Interviewer: We start with a 78-residue minibinder against phosphopantetheine adenylyltransferase from a Clostridiaceae bacterium.

The target is: MDRLVYSGTFDPFTNGHLDIALRAAKLCSELIILVLNNADKKSLFSFPERLDMIREIVAEQDNIRVDSWPGLLVDYCEKNKVTAIVRGLRSESDFHYERIMAVNNQKMLPECETIFMTASPEYSYISSTMVRTVASFGGNIDHLVPARIASIVADKMKEC

The starting binder is: DEEDRRNFSPEERKRRREEKRQKALEKLKKSGNAEKAELIEKLMKKGNDDIALILLAQALLGDDEDFDGLLAYYKKMQ

Computed backbone of the complex, before any changes:
């Protein structure tokens, strides 16, 4: 059984993340969307909030599961017998950074590959940071995040 | 402090957002990105706020190639 993991902080989950998740799910028996902690800064949404939002977004996908993990990604991958980690690439600088991370993960867990997927052109500018920044300006985020969570994200940012 | 901010009126929140926009534009002008700031202001003046605020956010994140690429993509979609 080919099990892939698509990991990130997803704070919030964006249309760019959804694009990668749906494409990756077509390549495997099961995709795990894995919510990781952001150790360096305060998160906008809690783990439960992020899990609930992503589960609502992907509810129609039979082969997608959503989970959270407070530890190292490779430990999760070993415990859950993940065959590959999926990473999205938006730019040349993403690839340089992601290649280094992939090599380190391969050293720690040789059986687990890293697969890179290029962002679709229409989503290549979208990141969680972009979404939060536009929302902090009171800008329209409807095209940046899945419709199901757009009002939730906008309302959260009004409180900031 | 978060509780205090959550008590702001809708009008005060709108004013604070506009203030954030202006501070961001000033930051771009001072950092040598005056051309980007002027373009963004022009788009806002024409009523193209959606793309203008996306471009403002992109300019603040700091990658010139990403800004030019996004601008070109938006013009093609017009």
């Amino acid at each position: 059984m080919d099990r892939l993991v698509y990991s990130g902080t997803f704070d919030p989950f964006t249309n760019g993340h959804l694009d990668i998740a749906l494409r990756a799910a077509k390549l495997c028996s099961e995709l795990i969307i894995l919510v990781l902690n952001n150790a360096d800064k305060k998160s906008l949404f809690s783990f439960p909030e992020r899990l609930d939002m992503i589960r609502e977004i992907v509810a129609e996908q039979d082969n997608i599961r959503v989970d959270s993990w407070p530890g190292l990604l490779v430990d999760y991958c070993e415990k859950n017998k993940v065959t590959a980690i999926v990473r999205g690439l938006r730019s040349e600088s993403d690839f340089h950074y992601e290649r280094i991370m992939a090599v380190n993960n391969q050293k720690m867990l040789p059986e687990c590959e890293t697969i890179f997927m290029t962002a679709s052109p229409e989503y290549s500018y979208i990141s969680s940071t972009m979404v939060r920044t536009v929302a902090s300006f009171g800008g329209n985020i409807d095209h940046l995040v899945p419709a199901r969570i757009a009002s939730i994200v906008a309302d959260k940012m009004k409180e900031c | 402090d978060e509780e205090d901010r959550r008590n702001f009126s809708p009008e005060e929140r709108k004013r604070r957002r506009e203030e954030k926009r202006q501070k961001a534009l000033e930051k771009l002008k001072k950092s040598g990105n005056a051309e980007k700031a002027e373009l963004i202001e022009k788009l806002m003046k024409k009523g193209n706020d959606d793309i203008a605020l996306i471009l403002l956010a992109q300019a603040l994140l700091g990658d010139d190639e990403d800004f030019d690429g996004l601008l070109a993509y938006y013009k093609k979609m017009q």

How does it sit?

Designer: Binder helices 1 and 3 surround target F137, using R17, K20, R21, A24, L53, L56 and L60. Helix 3 also covers target M130, and helix 4 reaches target E122 and Y125. All mutations are in the binder, and residues numbered 90 or higher belong to the target. Every structure and effect here is predicted by a model, with nothing measured.

Interviewer: The first step is R6H with L53M. R6 grazes target E159, and L53 rests on F137. What happens?

Designer: Computed binding is essentially unchanged, so the start remains our baseline. H6 has no lasting contact, while M53 keeps F137 and adds G139. Methionine seems an acceptable hydrophobic substitute.

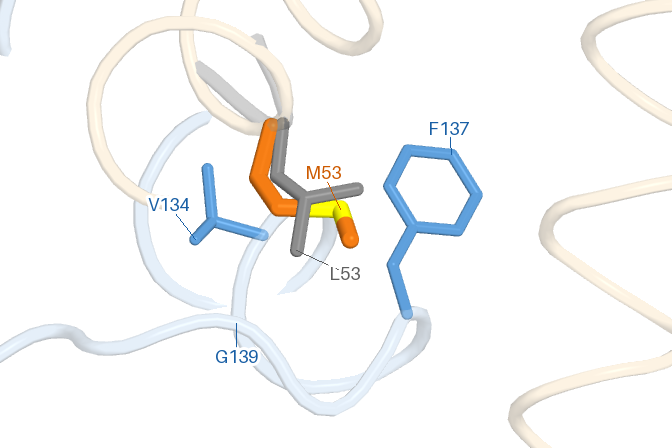
Binder L53M beside target V134, F137 and G139, with the old side chain gray, the new one orange and target residues blue. Throughout, dashed lines are the polar contacts of just the one model drawn; the description keeps to bonds found in a majority of the models.

Interviewer: What about R21Q with L70E? R21 lies against F137 and hydrogen-bonds to its backbone, while L70 contacts Y125.

Designer: Computed binding goes down sharply, and no reliable pose emerges. Glutamine may be too short for that hydrogen bond, and glutamate may suit the aromatic ring poorly. Either could be responsible.

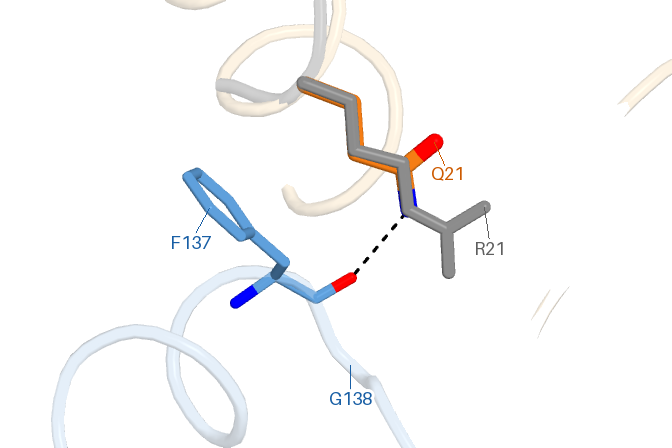
Binder R21Q near target F137 and G138.

Interviewer: And R17N with G69A? R17 touches F137 and G138, while G69, in helix 4, has no regular target partner.

Designer: This is a better predicted binder and becomes the baseline. N17 touches only F137, and A69 stays off the target. Binder R13 gains K158, while K20 stops packing against S136. Alanine may steady its helix, or a shorter residue may fit better at 17.

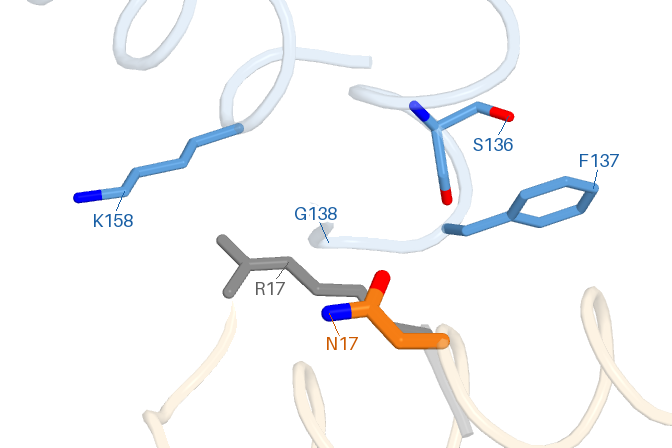
Binder R17N with target S136, F137, G138 and K158.

Interviewer: Next come R13I and I54A. R13 contacts K158 and hydrogen-bonds to its backbone, and I54 sits against Y125 and M130.

Designer: The pair is predicted to bind far more weakly. I13 loses its hold and A54 only skims M130 and V134, although binder Q58 gains a hydrogen bond to Y125 and D66 a salt bridge to R90. These polar gains apparently cannot replace the lost contacts.

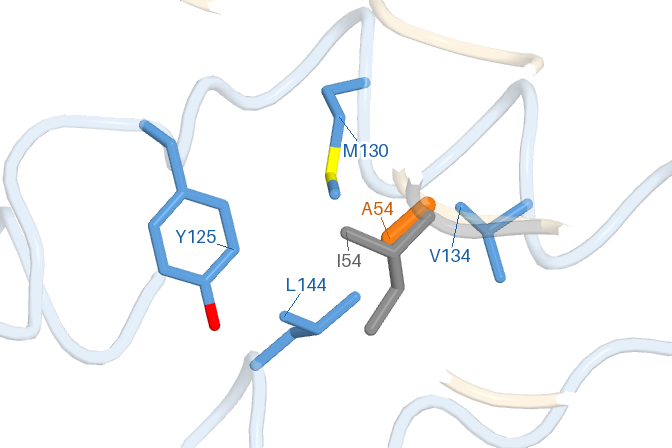
Binder I54A among target Y125, M130, V134 and L144.

Interviewer: How do R6Y and A57I fare? R6 brushes E159, and A57 faces M130 and T133 from helix 3.

Designer: They are predicted to destabilize the complex greatly. Y6 finds no steady partner. I57 adds V134, but binder L56 and L60 lose F137, and Q58 loses M130. The extra bulk probably pushes helix 3 out of place.

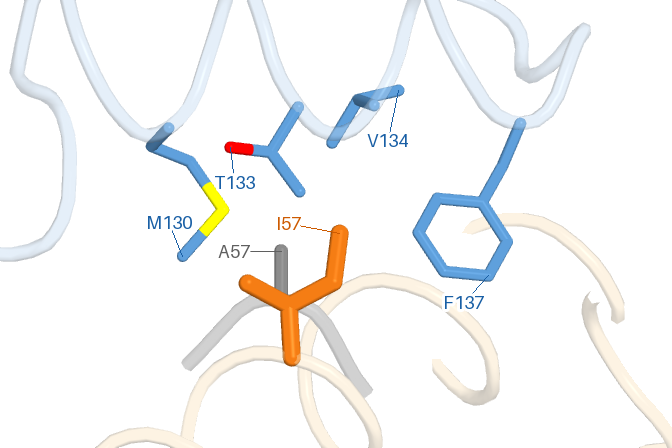
Binder A57I with target M130, T133, V134 and F137.

Interviewer: Also in helix 3, what of L56V with L61Q? L56 meets F137, and L61 covers T129 and M130.

Designer: That is a much poorer predicted binder, with no dependable placement. Valine shortens one hydrophobic side chain and glutamine makes the other polar, so both patches may suffer.

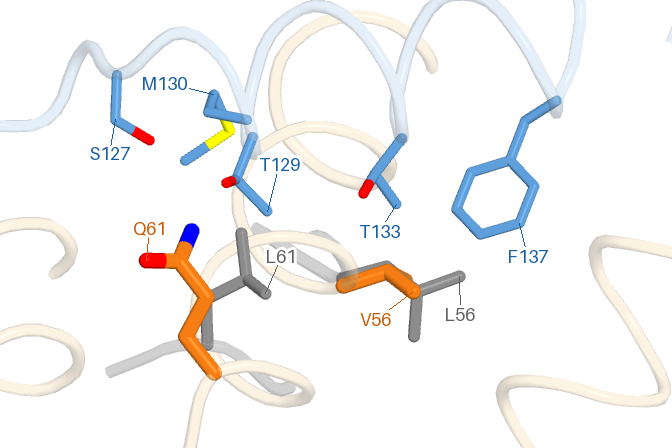
Binder L61Q and L56V near target T129, M130, T133 and F137.

Interviewer: Suppose we pair A24D with L61F, where A24 touches F137 and L61 again lies on T129 and M130.

Designer: Computed binding falls steeply, and the pose is uncertain. Aspartate could bury a charge beside F137, and phenylalanine could be too bulky despite being hydrophobic. This step cannot separate the two.

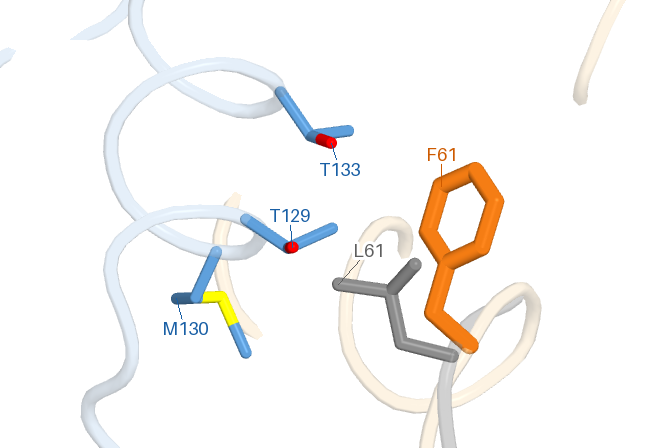
Binder L61F beside target T129, M130 and T133.

Interviewer: What about N17K and D66S? N17 rests on F137, and D66 just reaches S91.

Designer: The design is predicted to bind much more weakly. K17 adds G138 and S66 meets Y125, but R13 loses K158, and both A57 and Q58 leave M130. A long side chain at 17 may shift the binder, though serine could contribute.

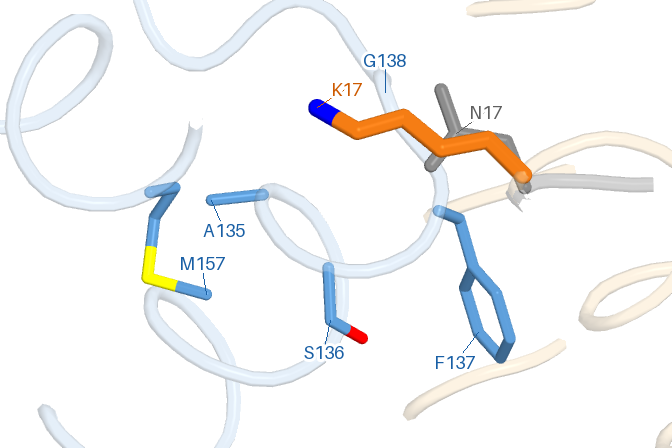
Binder N17K near target S136, F137 and G138.

Interviewer: And D4V with R6K, in the opening loop? D4 lightly touches E159 and C160, and R6 grazes E159.

Designer: Computed binding holds about level, so the baseline stays. V4 has no persistent contact and K6 still only brushes E159. These contacts are probably too marginal to matter much.

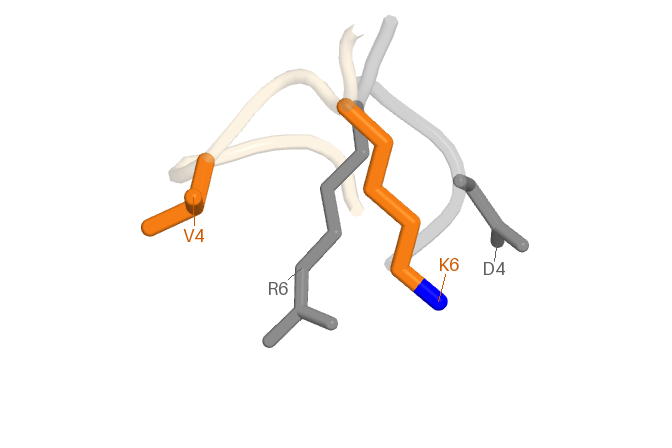
Binder R6K and D4V, with no target residue close enough to draw.

Interviewer: The next step is Q58N with D66A. Q58 leans on M130, and D66 has that faint contact with S91.

Designer: Computed binding goes up, and both mutations carry forward. N58 hydrogen-bonds to the Y125 backbone, and A66 settles against Y125. Neighboring binder E65 now touches S91 and hydrogen-bonds to S93 and the E92 backbone. The smaller side chains may let this region seat closer.

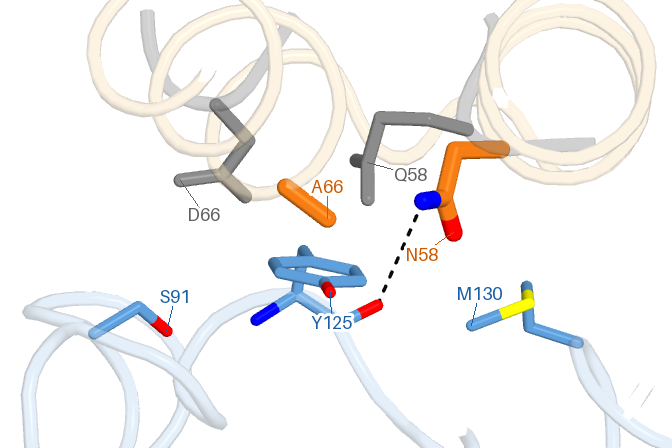
Binder Q58N and D66A with target S91, Y125 and M130.

Interviewer: Then A24T with N58K? A24 adjoins F137, and N58 makes that bond to Y125.

Designer: The result is a far poorer predicted binder, without a trustworthy pose. Threonine may crowd F137, and lysine is unlikely to reproduce asparagine's short hydrogen-bond geometry.

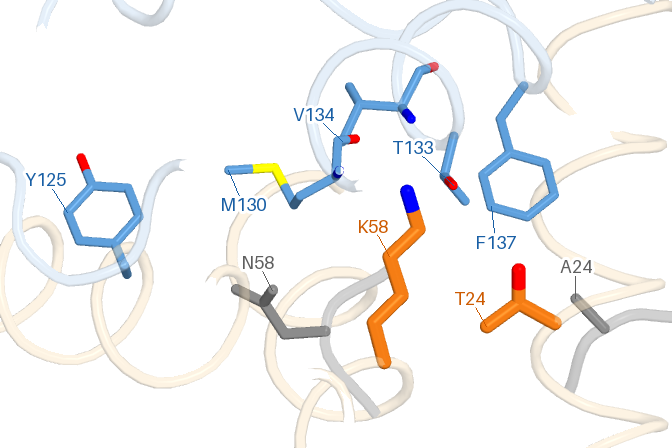
Binder N58K and A24T laid onto the earlier design's pose, near target Y125, M130 and F137.

Interviewer: What do R5P and Y74W do? R5 skims K158 and E159, while Y74 has no consistent target contact.

Designer: They are predicted to stabilize the complex, giving a new baseline. P5 nestles against E159 and C160, and W74 stays off the target. Proline may stiffen the loop in a useful shape, though an indirect effect of tryptophan is possible.

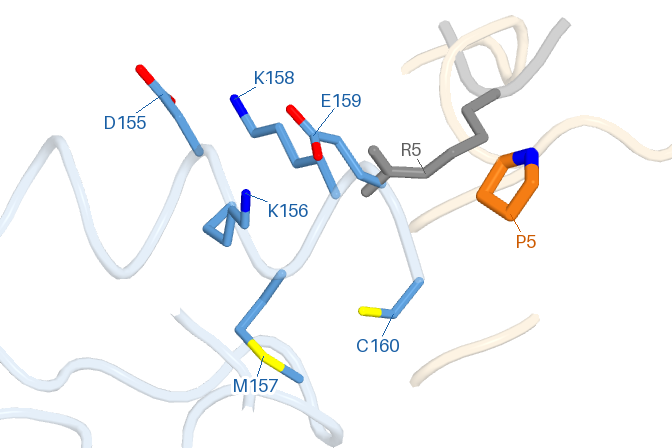
Binder R5P beside target residues D155 through C160.

Interviewer: Now R13Y with L53M. R13 lies on K158, and L53 at this point only grazes V134, F137 and G139.

Designer: Computed binding goes down. Both new residues keep the same partners, so their contacts explain little, though binder P5 loses E159. Since L53M was tolerated in an earlier pairing, tyrosine is the likelier cause.

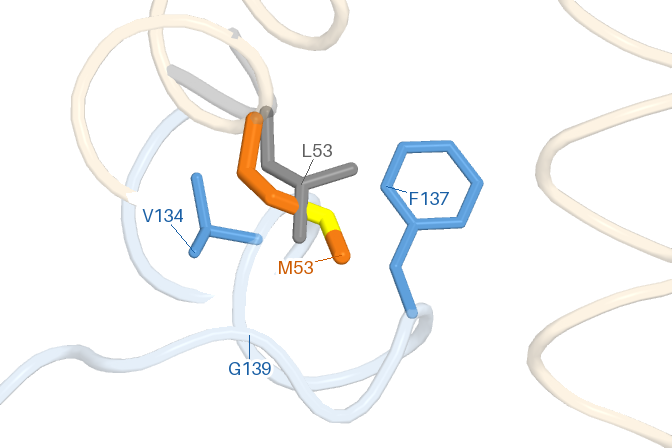
Binder L53M near target V134, F137 and G139.

Interviewer: And L53H with A66L? L53 has those same light contacts, and A66 sits on Y125.

Designer: This variant is predicted to bind far more weakly. H53 presses on F137 and G139, and L66 adds R90, but A24 and L60 lose F137 and N58 loses its bond to Y125. The new contacts seem to displace more valuable ones.

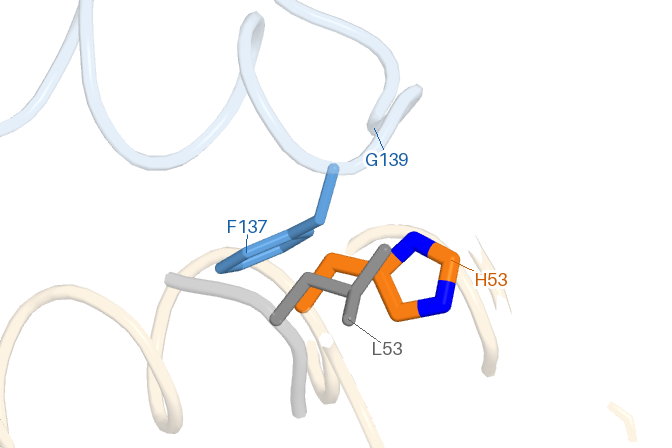
Binder L53H beside target F137 and G139.

Interviewer: How about L61M with E65R? L61 covers T129 and M130, while E65 hydrogen-bonds to S91, S93 and the E92 backbone.

Designer: It is a poorer predicted binder. M61 keeps both partners, but R65 hardly reaches the S91 to S93 stretch. N58 also loses its Y125 bond, and Y73 leaves E122. Arginine's side chain cannot accept hydrogen bonds as glutamate's does, which plausibly explains the decline.

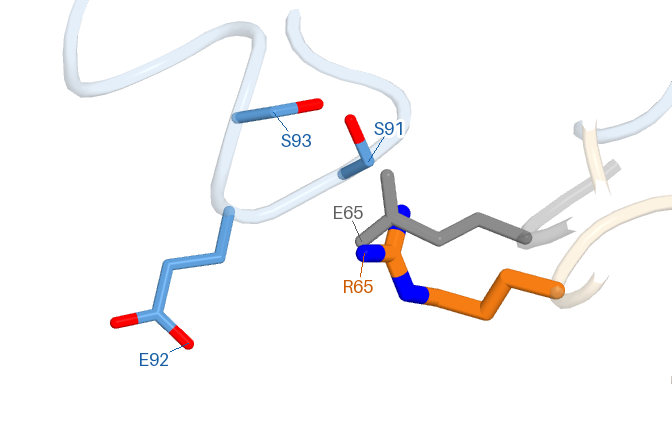
Binder E65R with target S91, E92 and S93.

Interviewer: What about R21N and A69N? R21 still packs against F137 and bonds to its backbone, and A69 brushes S124.

Designer: Computed binding drops a long way. N21 touches F137 without the hydrogen bond, and N69 only skims R90 and S124. As with R21Q, lost reach is a likely cause, although neither step isolates position 21.

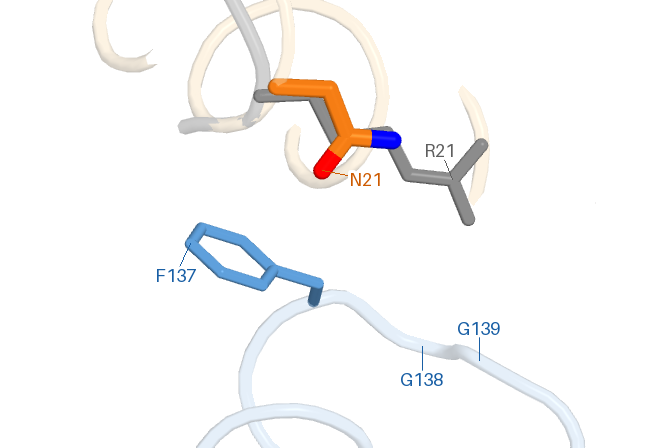
Binder R21N near target F137, G138 and G139.

Interviewer: And R6F with A57N? R6 now rests against E159, and A57 against T133.

Designer: They are predicted to destabilize the complex severely, leaving no convincing pose. Alongside A57I, this suggests little room at 57, but both steps also put an aromatic residue at 6.

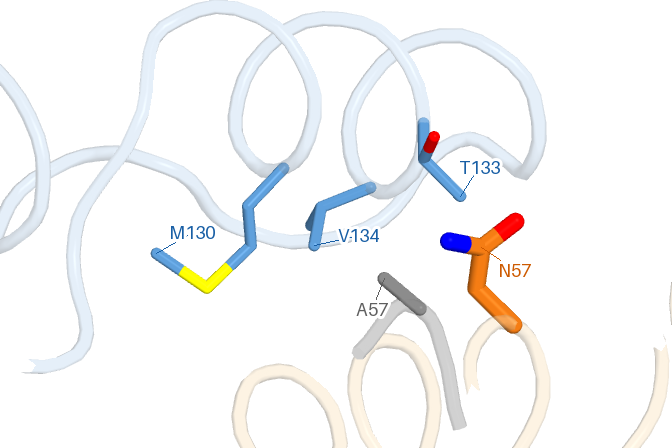
Binder A57N beside target M130, T133 and V134.

Interviewer: Which design comes out best overall?

Designer: The one carrying R5P, R17N, Q58N, D66A, G69A and Y74W. It is predicted to bind far more tightly than the start, with a confidently modelled interface.

Its sequence is: DEEDPRNFSPEERKRRNEEKRQKALEKLKKSGNAEKAELIEKLMKKGNDDIALILLANALLGDDEAFDALLAYWKKMQ

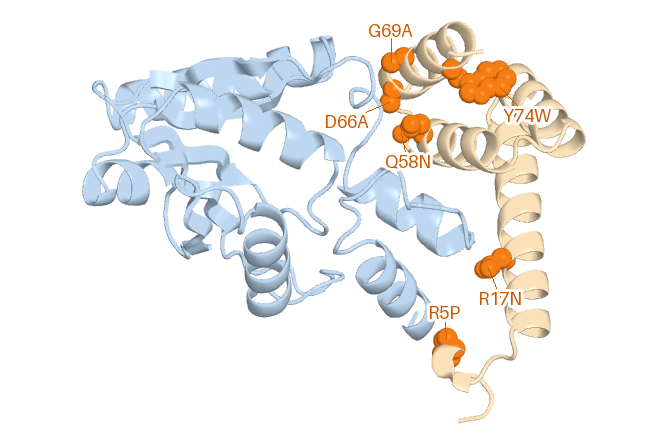
The whole final complex, with the target pale blue, the binder pale orange and side chains that differ from the start as orange spheres.

Interviewer: So what does this target want from a binder?

Designer: The predictions favor a snug pocket around target F137, with small A24, hydrophobic L56 and L60, and R21 long enough to bond to the backbone. Binder I54 and L61 supply aliphatic packing around target M130, while A57 stays small against T133. Short N58 and A66 suit target Y125, and E65 offers hydrogen-bond acceptors to target S91 through S93. At the edge, the favored design has P5, R13 and N17.

Because mutations came in pairs, these individual preferences are inferences. The predictions argue against enlarging 24 or 57, shortening 21, trimming the hydrophobic contacts or making them polar, and reversing the charge at 65. They also disfavor extra contacts that come at the cost of packing around F137 and M130.